# Nanobody changes against a Marinimicrobia RNA 2',3'-cyclic phosphodiesterase

The target was RNA 2',3'-cyclic phosphodiesterase from a Marinimicrobia bacterium.

Target sequence: MAPDRLKRTFLAVELPHEVKQVAIQLQTTVEAKPKVVKWVKAANIHLTLRFIGPTPEEEMPKINAAVAGAVKGYRDIKLRVNGTGVFPKPQRPRILWLGVEGDVEPLRELVTAINGALNEMGYPAEERLYTPHITIARIKYPQKVTPDVTTFLNCEYEPVDVSVENVKFFQSDLVPGGPIYTLLGVHHLSPEETTASDV

Starting nanobody (numbered sequentially, not by an antibody scheme): QWQLVESGGGLVQAGGSLRLSCTASGFTLSEPIVGWYRQTAGNEREWVAFIKSPRFTLYADSVKGRFTISRDNAKNTVYLQMNSLKPEDTAVYYCAALGRSESDFEHWGQGTPVTVSS

This is the structural model for those sequences.
Amino acid sequence: MAPDRLKRTFLAVELPHEVKQVAIQLQTTVEAKPKVVKWVKAANIHLTLRFIGPTPEEEMPKINAAVAGAVKGYRDIKLRVNGTGVFPKPQRPRILWLGVEGDVEPLRELVTAINGALNEMGYPAEERLYTPHITIARIKYPQKVTPDVTTFLNCEYEPVDVSVENVKFFQSDLVPGGPIYTLLGVHHLSPEETTASDV
Amino acid sequence: QWQLVESGGGLVQAGGSLRLSCTASGFTLSEPIVGWYRQTAGNEREWVAFIKSPRFTLYADSVKGRFTISRDNAKNTVYLQMNSLKPEDTAVYYCAALGRSESDFEHWGQGTPVTVSS
């Protein structure tokens, strides 16, 4: 019997170079050793729409088909990357992120449609409200000293306009140098000029 | 310090049963996706079973119907009940705990050997 293959997968929006440059710029706002603060590599910065997790390899074409169907009729979504934040709170931060503004409710609706299609395949989402954010660092605990994120939280940068034109399906492999993301599919939304009346 | 410890492995005759345990210290198992892999010498690890929530479990085809994964949050432990064991189930079994995002942690135990004799 051939061994089954199981991959770790997710759906995301890739971000323009300007957002990656903001993330690099903001690395100077937190003074901490590399073992305490793990900055996301610029090439890996993205906006997550849905983490799927363990996925049998033979299911991947079916997931691509389901996502392609779910995104039909959704027009391009206009977002603006602006602001900074932390989860869960500044006194014990675990995630440092860039904020997302603009057409956030259309984005939530798109995520809901994707989650519905995946639920029908047996990949249910958690019932929490989708909160868009762009992770740029993770803080490792336990540590003797919590990194000071005050400068990060007070920092301003030139907001970046982003057009969500497609949804990408990725495989994630965790290796010593950080995660490696492998593209498994691309699913285009409808161009703005062609779909205003279809939804 | 986090740690995952597997236990419950051993020698069993074909057709028998074993229950493997995976207990965490230094972190809780209630939120992560937890699973079992197995490995024979000279081969890559293959997945066996995963539990994401009480209503979401995945099983490899080779064990479906024979193995059951479950979670006991009070004991911070995930179990693998292995019934109707076959010689081809002989392997070192590893517990893994995976964070719920694409870049989150991946923690592994040291493994527990299982030998199924014919």

All structures were computed, and every binding outcome was predicted from them rather than measured.

## CDR3 and the neighboring hydrophobic face

The first mutant carried Ser101→Ala in the binder's CDR3, where serine hydrogen-bonded to target Arg138 and, through its backbone, to Arg8. It underperformed the starting design in silico, so that design stayed the baseline. No reliable pose emerged, and the missing hydroxyl may have contributed.

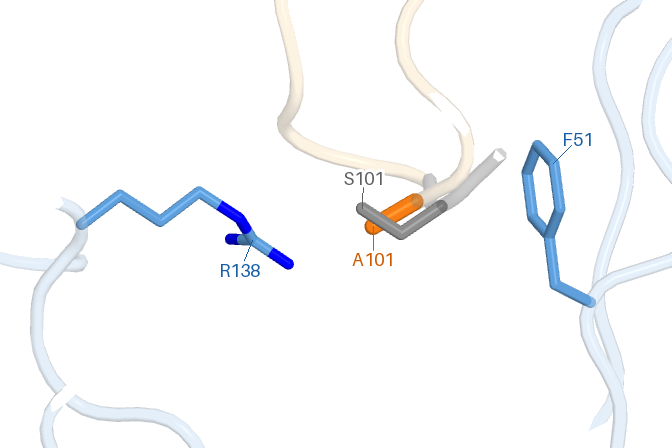
Ser101→Ala beside target Phe51 and Arg138, with the old side chain gray, the new one orange and target residues blue. Here and below, any dashes link polar atoms that lie close in one sampled model; some don't hold up in repeat predictions, and the text doesn't count them.

The next mutant combined Phe50→Trp and Phe56→Tyr in CDR2 with Gly99→Glu in CDR3. Phe50 had rested against target Leu6 and Pro54, and Phe56 against Tyr123 and Pro124, while Gly99 only grazed Arg8 and Phe51. The combination underperformed by a wide margin in silico and could not be placed with confidence. All three changes added bulk, so crowding was plausible, but none could be blamed individually.

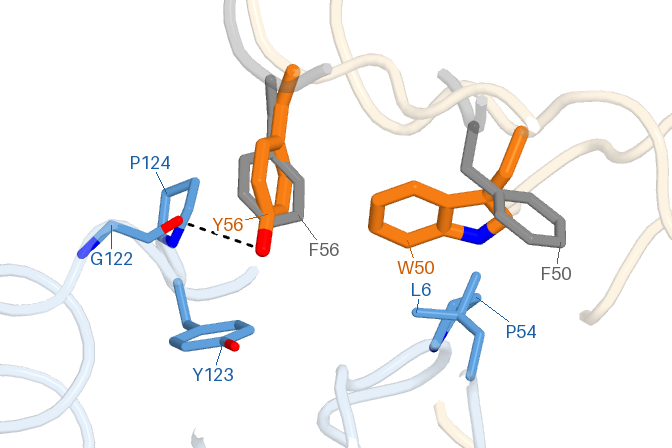
Phe56→Tyr and Phe50→Trp with target Leu6, Pro54, Gly122, Tyr123 and Pro124.

Ser103→Ile replaced another CDR3 hydrogen-bond partner of target Arg138. In silico, this mutant greatly underperformed the baseline. Its pose was uncertain, but a branched hydrocarbon probably made a poor neighbor for the charged arginine.

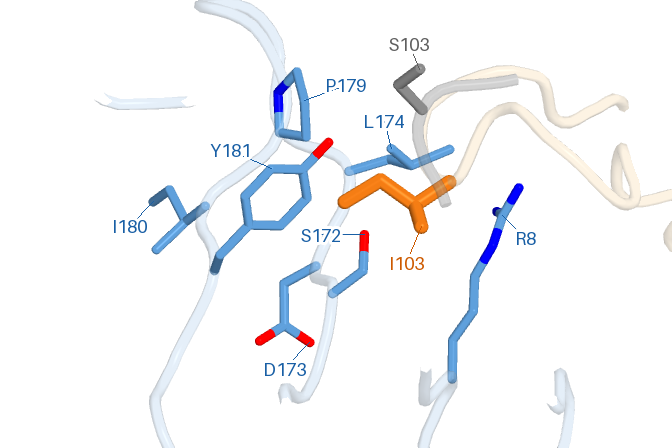
Ser103→Ile, laid onto the earlier design's pose, near target Arg8, Ser172, Leu174, Pro179 and Tyr181.

Ser101→Thr added a methyl group to the serine that bonded to target Arg138 and Arg8. The mutant underperformed in silico and gave no dependable pose. Keeping a hydroxyl was apparently not enough in this version of the loop.

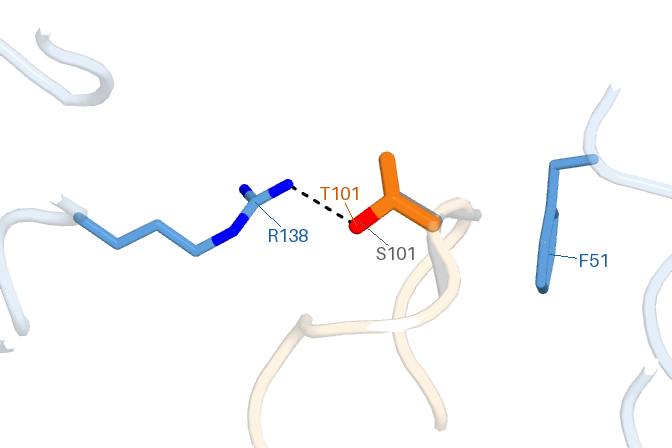
Ser101→Thr beside target Phe51 and Arg138.

Ile33→Leu in CDR1 came together with Ser101→Asn and Glu106→Ser in CDR3. Ile33 had leaned on target Pro54, Ser101 had bonded to Arg138 and Arg8, and Glu106 had lightly brushed Arg8 and Leu174. The mutant underperformed heavily in silico, leaving the starting design as the baseline. Without a trustworthy model, the loss could not be traced to any one change.

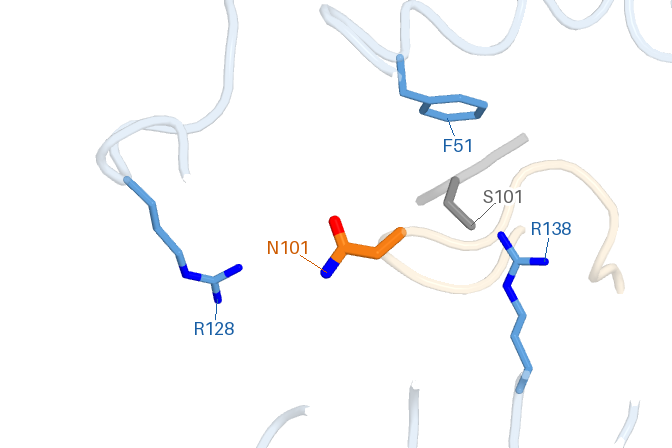
Ser101→Asn with target Phe51, Arg128 and Arg138.

Another mutant joined Leu98→Phe, Ser103→Asp and Glu106→Asp, all in CDR3. Leu98 had only skimmed target Arg8 and Pro54, Ser103 had hydrogen-bonded to Arg138, and Glu106 had hardly reached Arg8 and Leu174. It outperformed the baseline in silico, and all three changes were carried forward.

Phe98 now lay against target Arg8, Phe51, Gly53 and Pro54. Asp103 formed a salt bridge with target Arg138 and touched Pro179, while Asp106 paired with target Arg8. Elsewhere, the salt bridge from binder Glu44 to target Arg5 dropped out of this model. Matching the arginines with carboxylates and covering more surface with a ring probably helped, though their contributions were not separated.

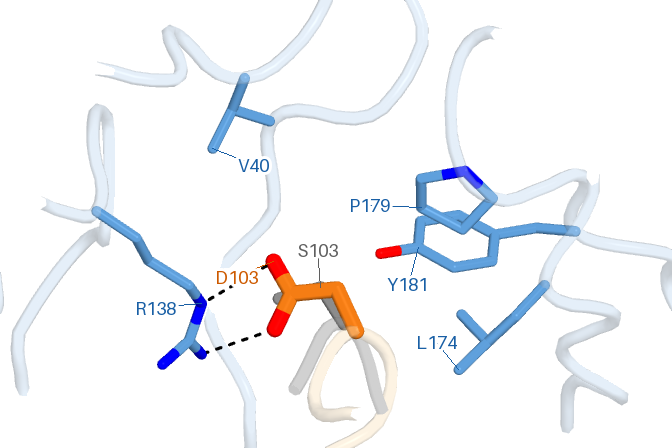
Ser103→Asp among target Val40, Arg138, Leu174, Pro179 and Tyr181.

## CDR2 at the Gly122 loop, and CDR1

Leu58→His changed a CDR2 residue that sat against target Pro56. The mutant outperformed the baseline in silico and took its place. His58 hydrogen-bonded to the backbone of target Gly122 and packed against Tyr123. The imidazole likely suited this loop by offering both a flat face and a polar nitrogen, neither of which leucine has.

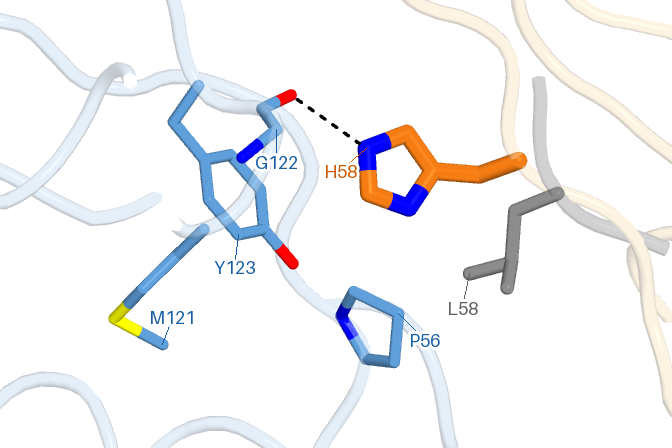
Leu58→His with target Pro56, Met121, Gly122 and Tyr123.

Val34→Met altered a CDR1 residue that made no persistent contact with the target. It outperformed in silico, and Met34 joined the baseline. Methionine made no lasting contact either, and the only addition, binder Asp61 nearing target Glu58, brought like charges together. The contacts did not explain the gain.

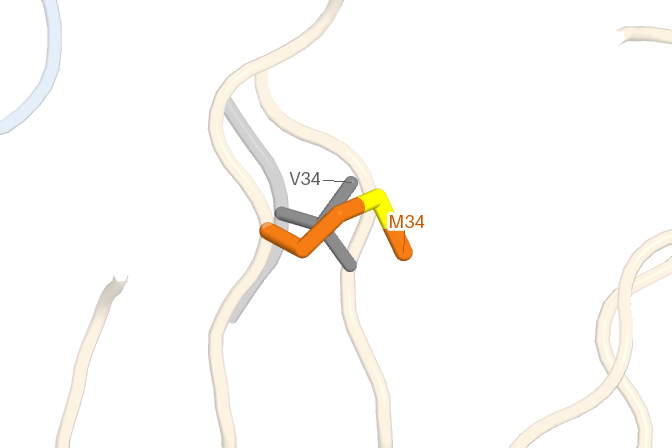
Val34→Met, with no target residue close enough to be drawn.

His58→Tyr put a larger ring where histidine had bonded to the target Gly122 backbone and nestled against Gly122 and Tyr123. This mutant underperformed in silico. Tyrosine kept the hydrogen bond but lost the packing, which suggested that the bond alone did not account for histidine's advantage.

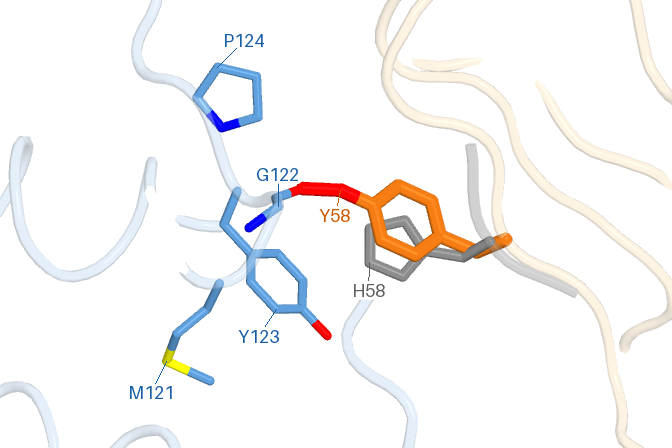
His58→Tyr beside target Met121, Gly122, Tyr123 and Pro124.

His58→Val put a small branched side chain in place of the same partner of target Gly122 and Tyr123. The baseline outperformed it in silico, so His58 stayed. Valine made only glancing contact with target Pro56, presumably being too short to reach the loop, and its side chain could not hydrogen-bond.

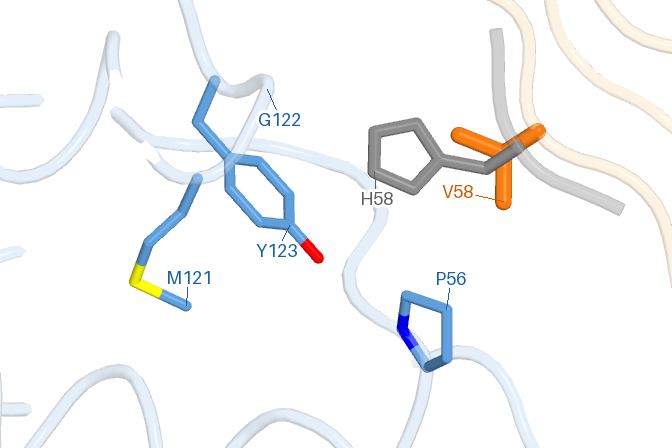
His58→Val with target Pro56, Met121, Gly122 and Tyr123.

## The CDR loops around Arg8, Phe51 and Pro124

Asp104→Trp replaced a CDR3 residue whose backbone hydrogen-bonded to target Arg8. The mutant underperformed sharply in silico, and no convincing pose was found. Although tryptophan could make the same backbone bond, its bulk may have distorted the loop, and the change removed a negative charge near the target's arginines.

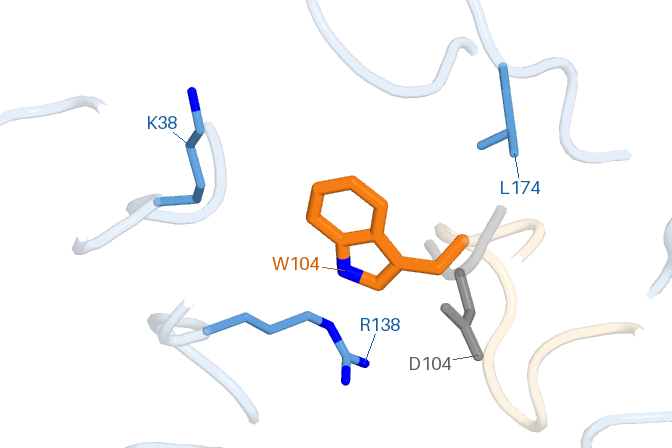
Asp104→Trp near target Lys38, Arg138 and Leu174.

His58→Phe, Phe98→Leu and Ser101→Thr were then made together. In the baseline model, His58 engaged target Gly122 and Tyr123, Phe98 covered Leu6 and Pro54, and Ser101 only brushed Arg8, Phe51 and Arg138. In silico, the mutant underperformed by a large margin.

Phe58 kept the packing without the hydrogen bond, Leu98 retained target Pro54 but lost Leu6, and Thr101 hydrogen-bonded to target Arg138. The losses at positions 58 and 98 were plausible causes, but this mutant could not isolate either.

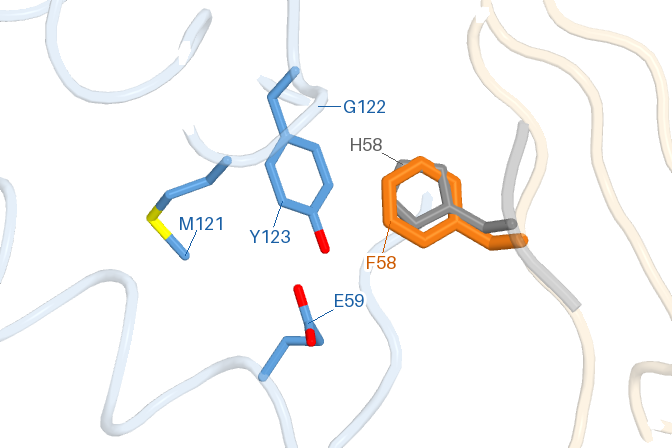
His58→Phe with target Glu59, Met121, Gly122 and Tyr123.

Lys52→Asn changed a CDR2 lysine that touched target Pro124 and bonded to its backbone, while lying close to target Arg50. The mutant outperformed in silico and became the baseline. Asn52 stayed against Pro124 but gave up the hydrogen bond. Removing the repulsion between two positive charges probably outweighed that loss.

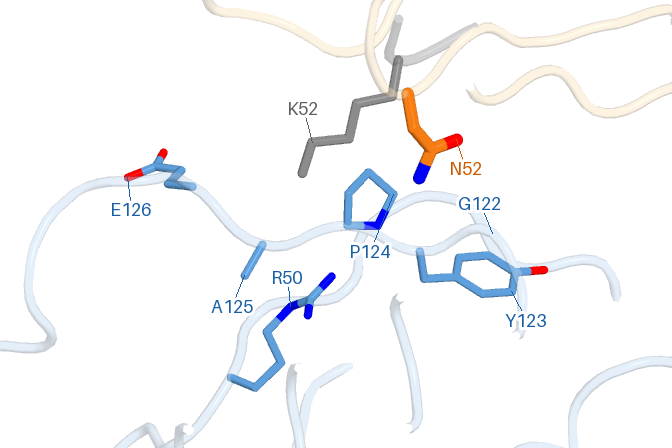
Lys52→Asn with target Arg50 and the stretch from Gly122 to Glu126.

Ile33→Phe, Asn52→Ile and Glu102→Val changed one residue in each CDR. Ile33 had contacted target Pro54, and Asn52 target Pro124. Glu102 had sat among target Phe10, His46, Phe51 and Tyr181, hydrogen-bonding to His46 and Thr48 and, through its backbone, to Ser172. The mutant greatly underperformed the baseline in silico.

Phe33 added contact with target Phe51, and Ile52 with target Tyr123. Val102 kept the backbone bond and much of the packing but lost His46 and Thr48 altogether. Leaving those polar groups without their carboxylate partner seemed the likeliest cost, although Glu102→Val was never tested alone.

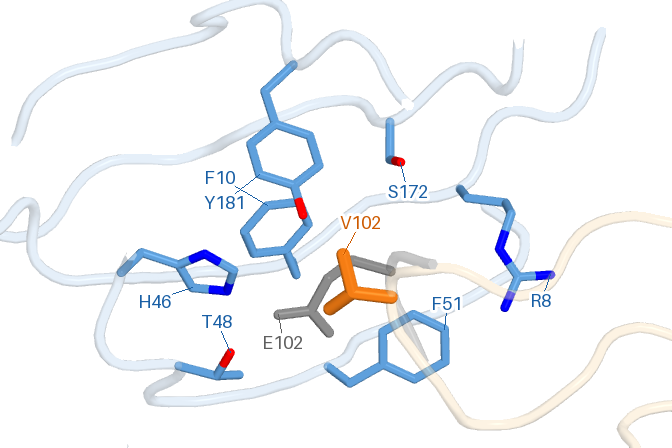
Glu102→Val among target Arg8, Phe10, His46, Thr48, Phe51, Ser172 and Tyr181.

Ser101→Thr was made alone on the current baseline, where the serine hydrogen-bonded to target Arg138. The mutant roughly matched the baseline in silico, and serine was kept. Thr101 only grazed target Arg8, Phe51 and Arg138. Since the same change had hurt the starting design, its cost apparently depended on context, perhaps because binder Asp103 now also held Arg138.

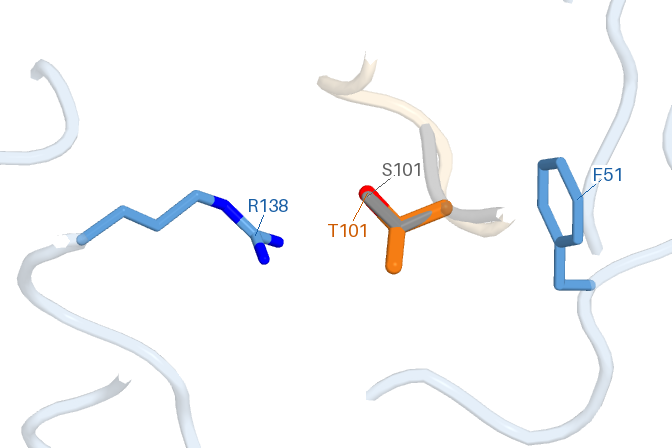
Ser101→Thr with target Phe51 and Arg138.

## The whole interface

The best design carried Val34→Met, Lys52→Asn, Leu58→His, Leu98→Phe, Ser103→Asp and Glu106→Asp. It far outperformed the starting design in silico, and its interface was predicted with confidence.

Final sequence: QWQLVESGGGLVQAGGSLRLSCTASGFTLSEPIMGWYRQTAGNEREWVAFINSPRFTHYADSVKGRFTISRDNAKNTVYLQMNSLKPEDTAVYYCAAFGRSEDDFDHWGQGTPVTVSS

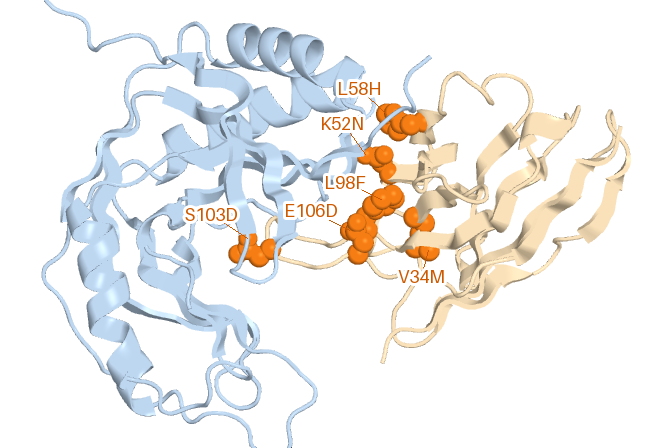
The final complex, with the target pale blue, the binder pale orange and side chains that differ from the start as orange spheres.

The predictions favored an acidic CDR3. Binder Glu102 reached target His46 and Thr48 within an aromatic pocket, Asp103 paired with target Arg138 and bonded to Tyr181, and Asp106 and the Asp104 backbone held target Arg8. Serine suited position 101, with threonine tolerated only in the later background.

Beside that loop, the favored design covered target Leu6, Pro54 and Pro56 with a largely aromatic face made of Ile33, Tyr37, Trp47, Phe50 and Phe98. At the target's Gly122 loop, the predictions preferred histidine at binder position 58, which both packed and hydrogen-bonded, and neutral asparagine at 52. They also preferred methionine at 34, for no reason visible in the contacts.

They disfavored lysine at 52 beside target Arg50, tyrosine or valine at 58, alanine at 101, and bulky hydrophobic side chains at 103 or 104. On the weaker evidence of combined changes, they also argued against removing the Glu102 carboxylate, shrinking Phe98, or enlarging positions 50, 56 and 99 together.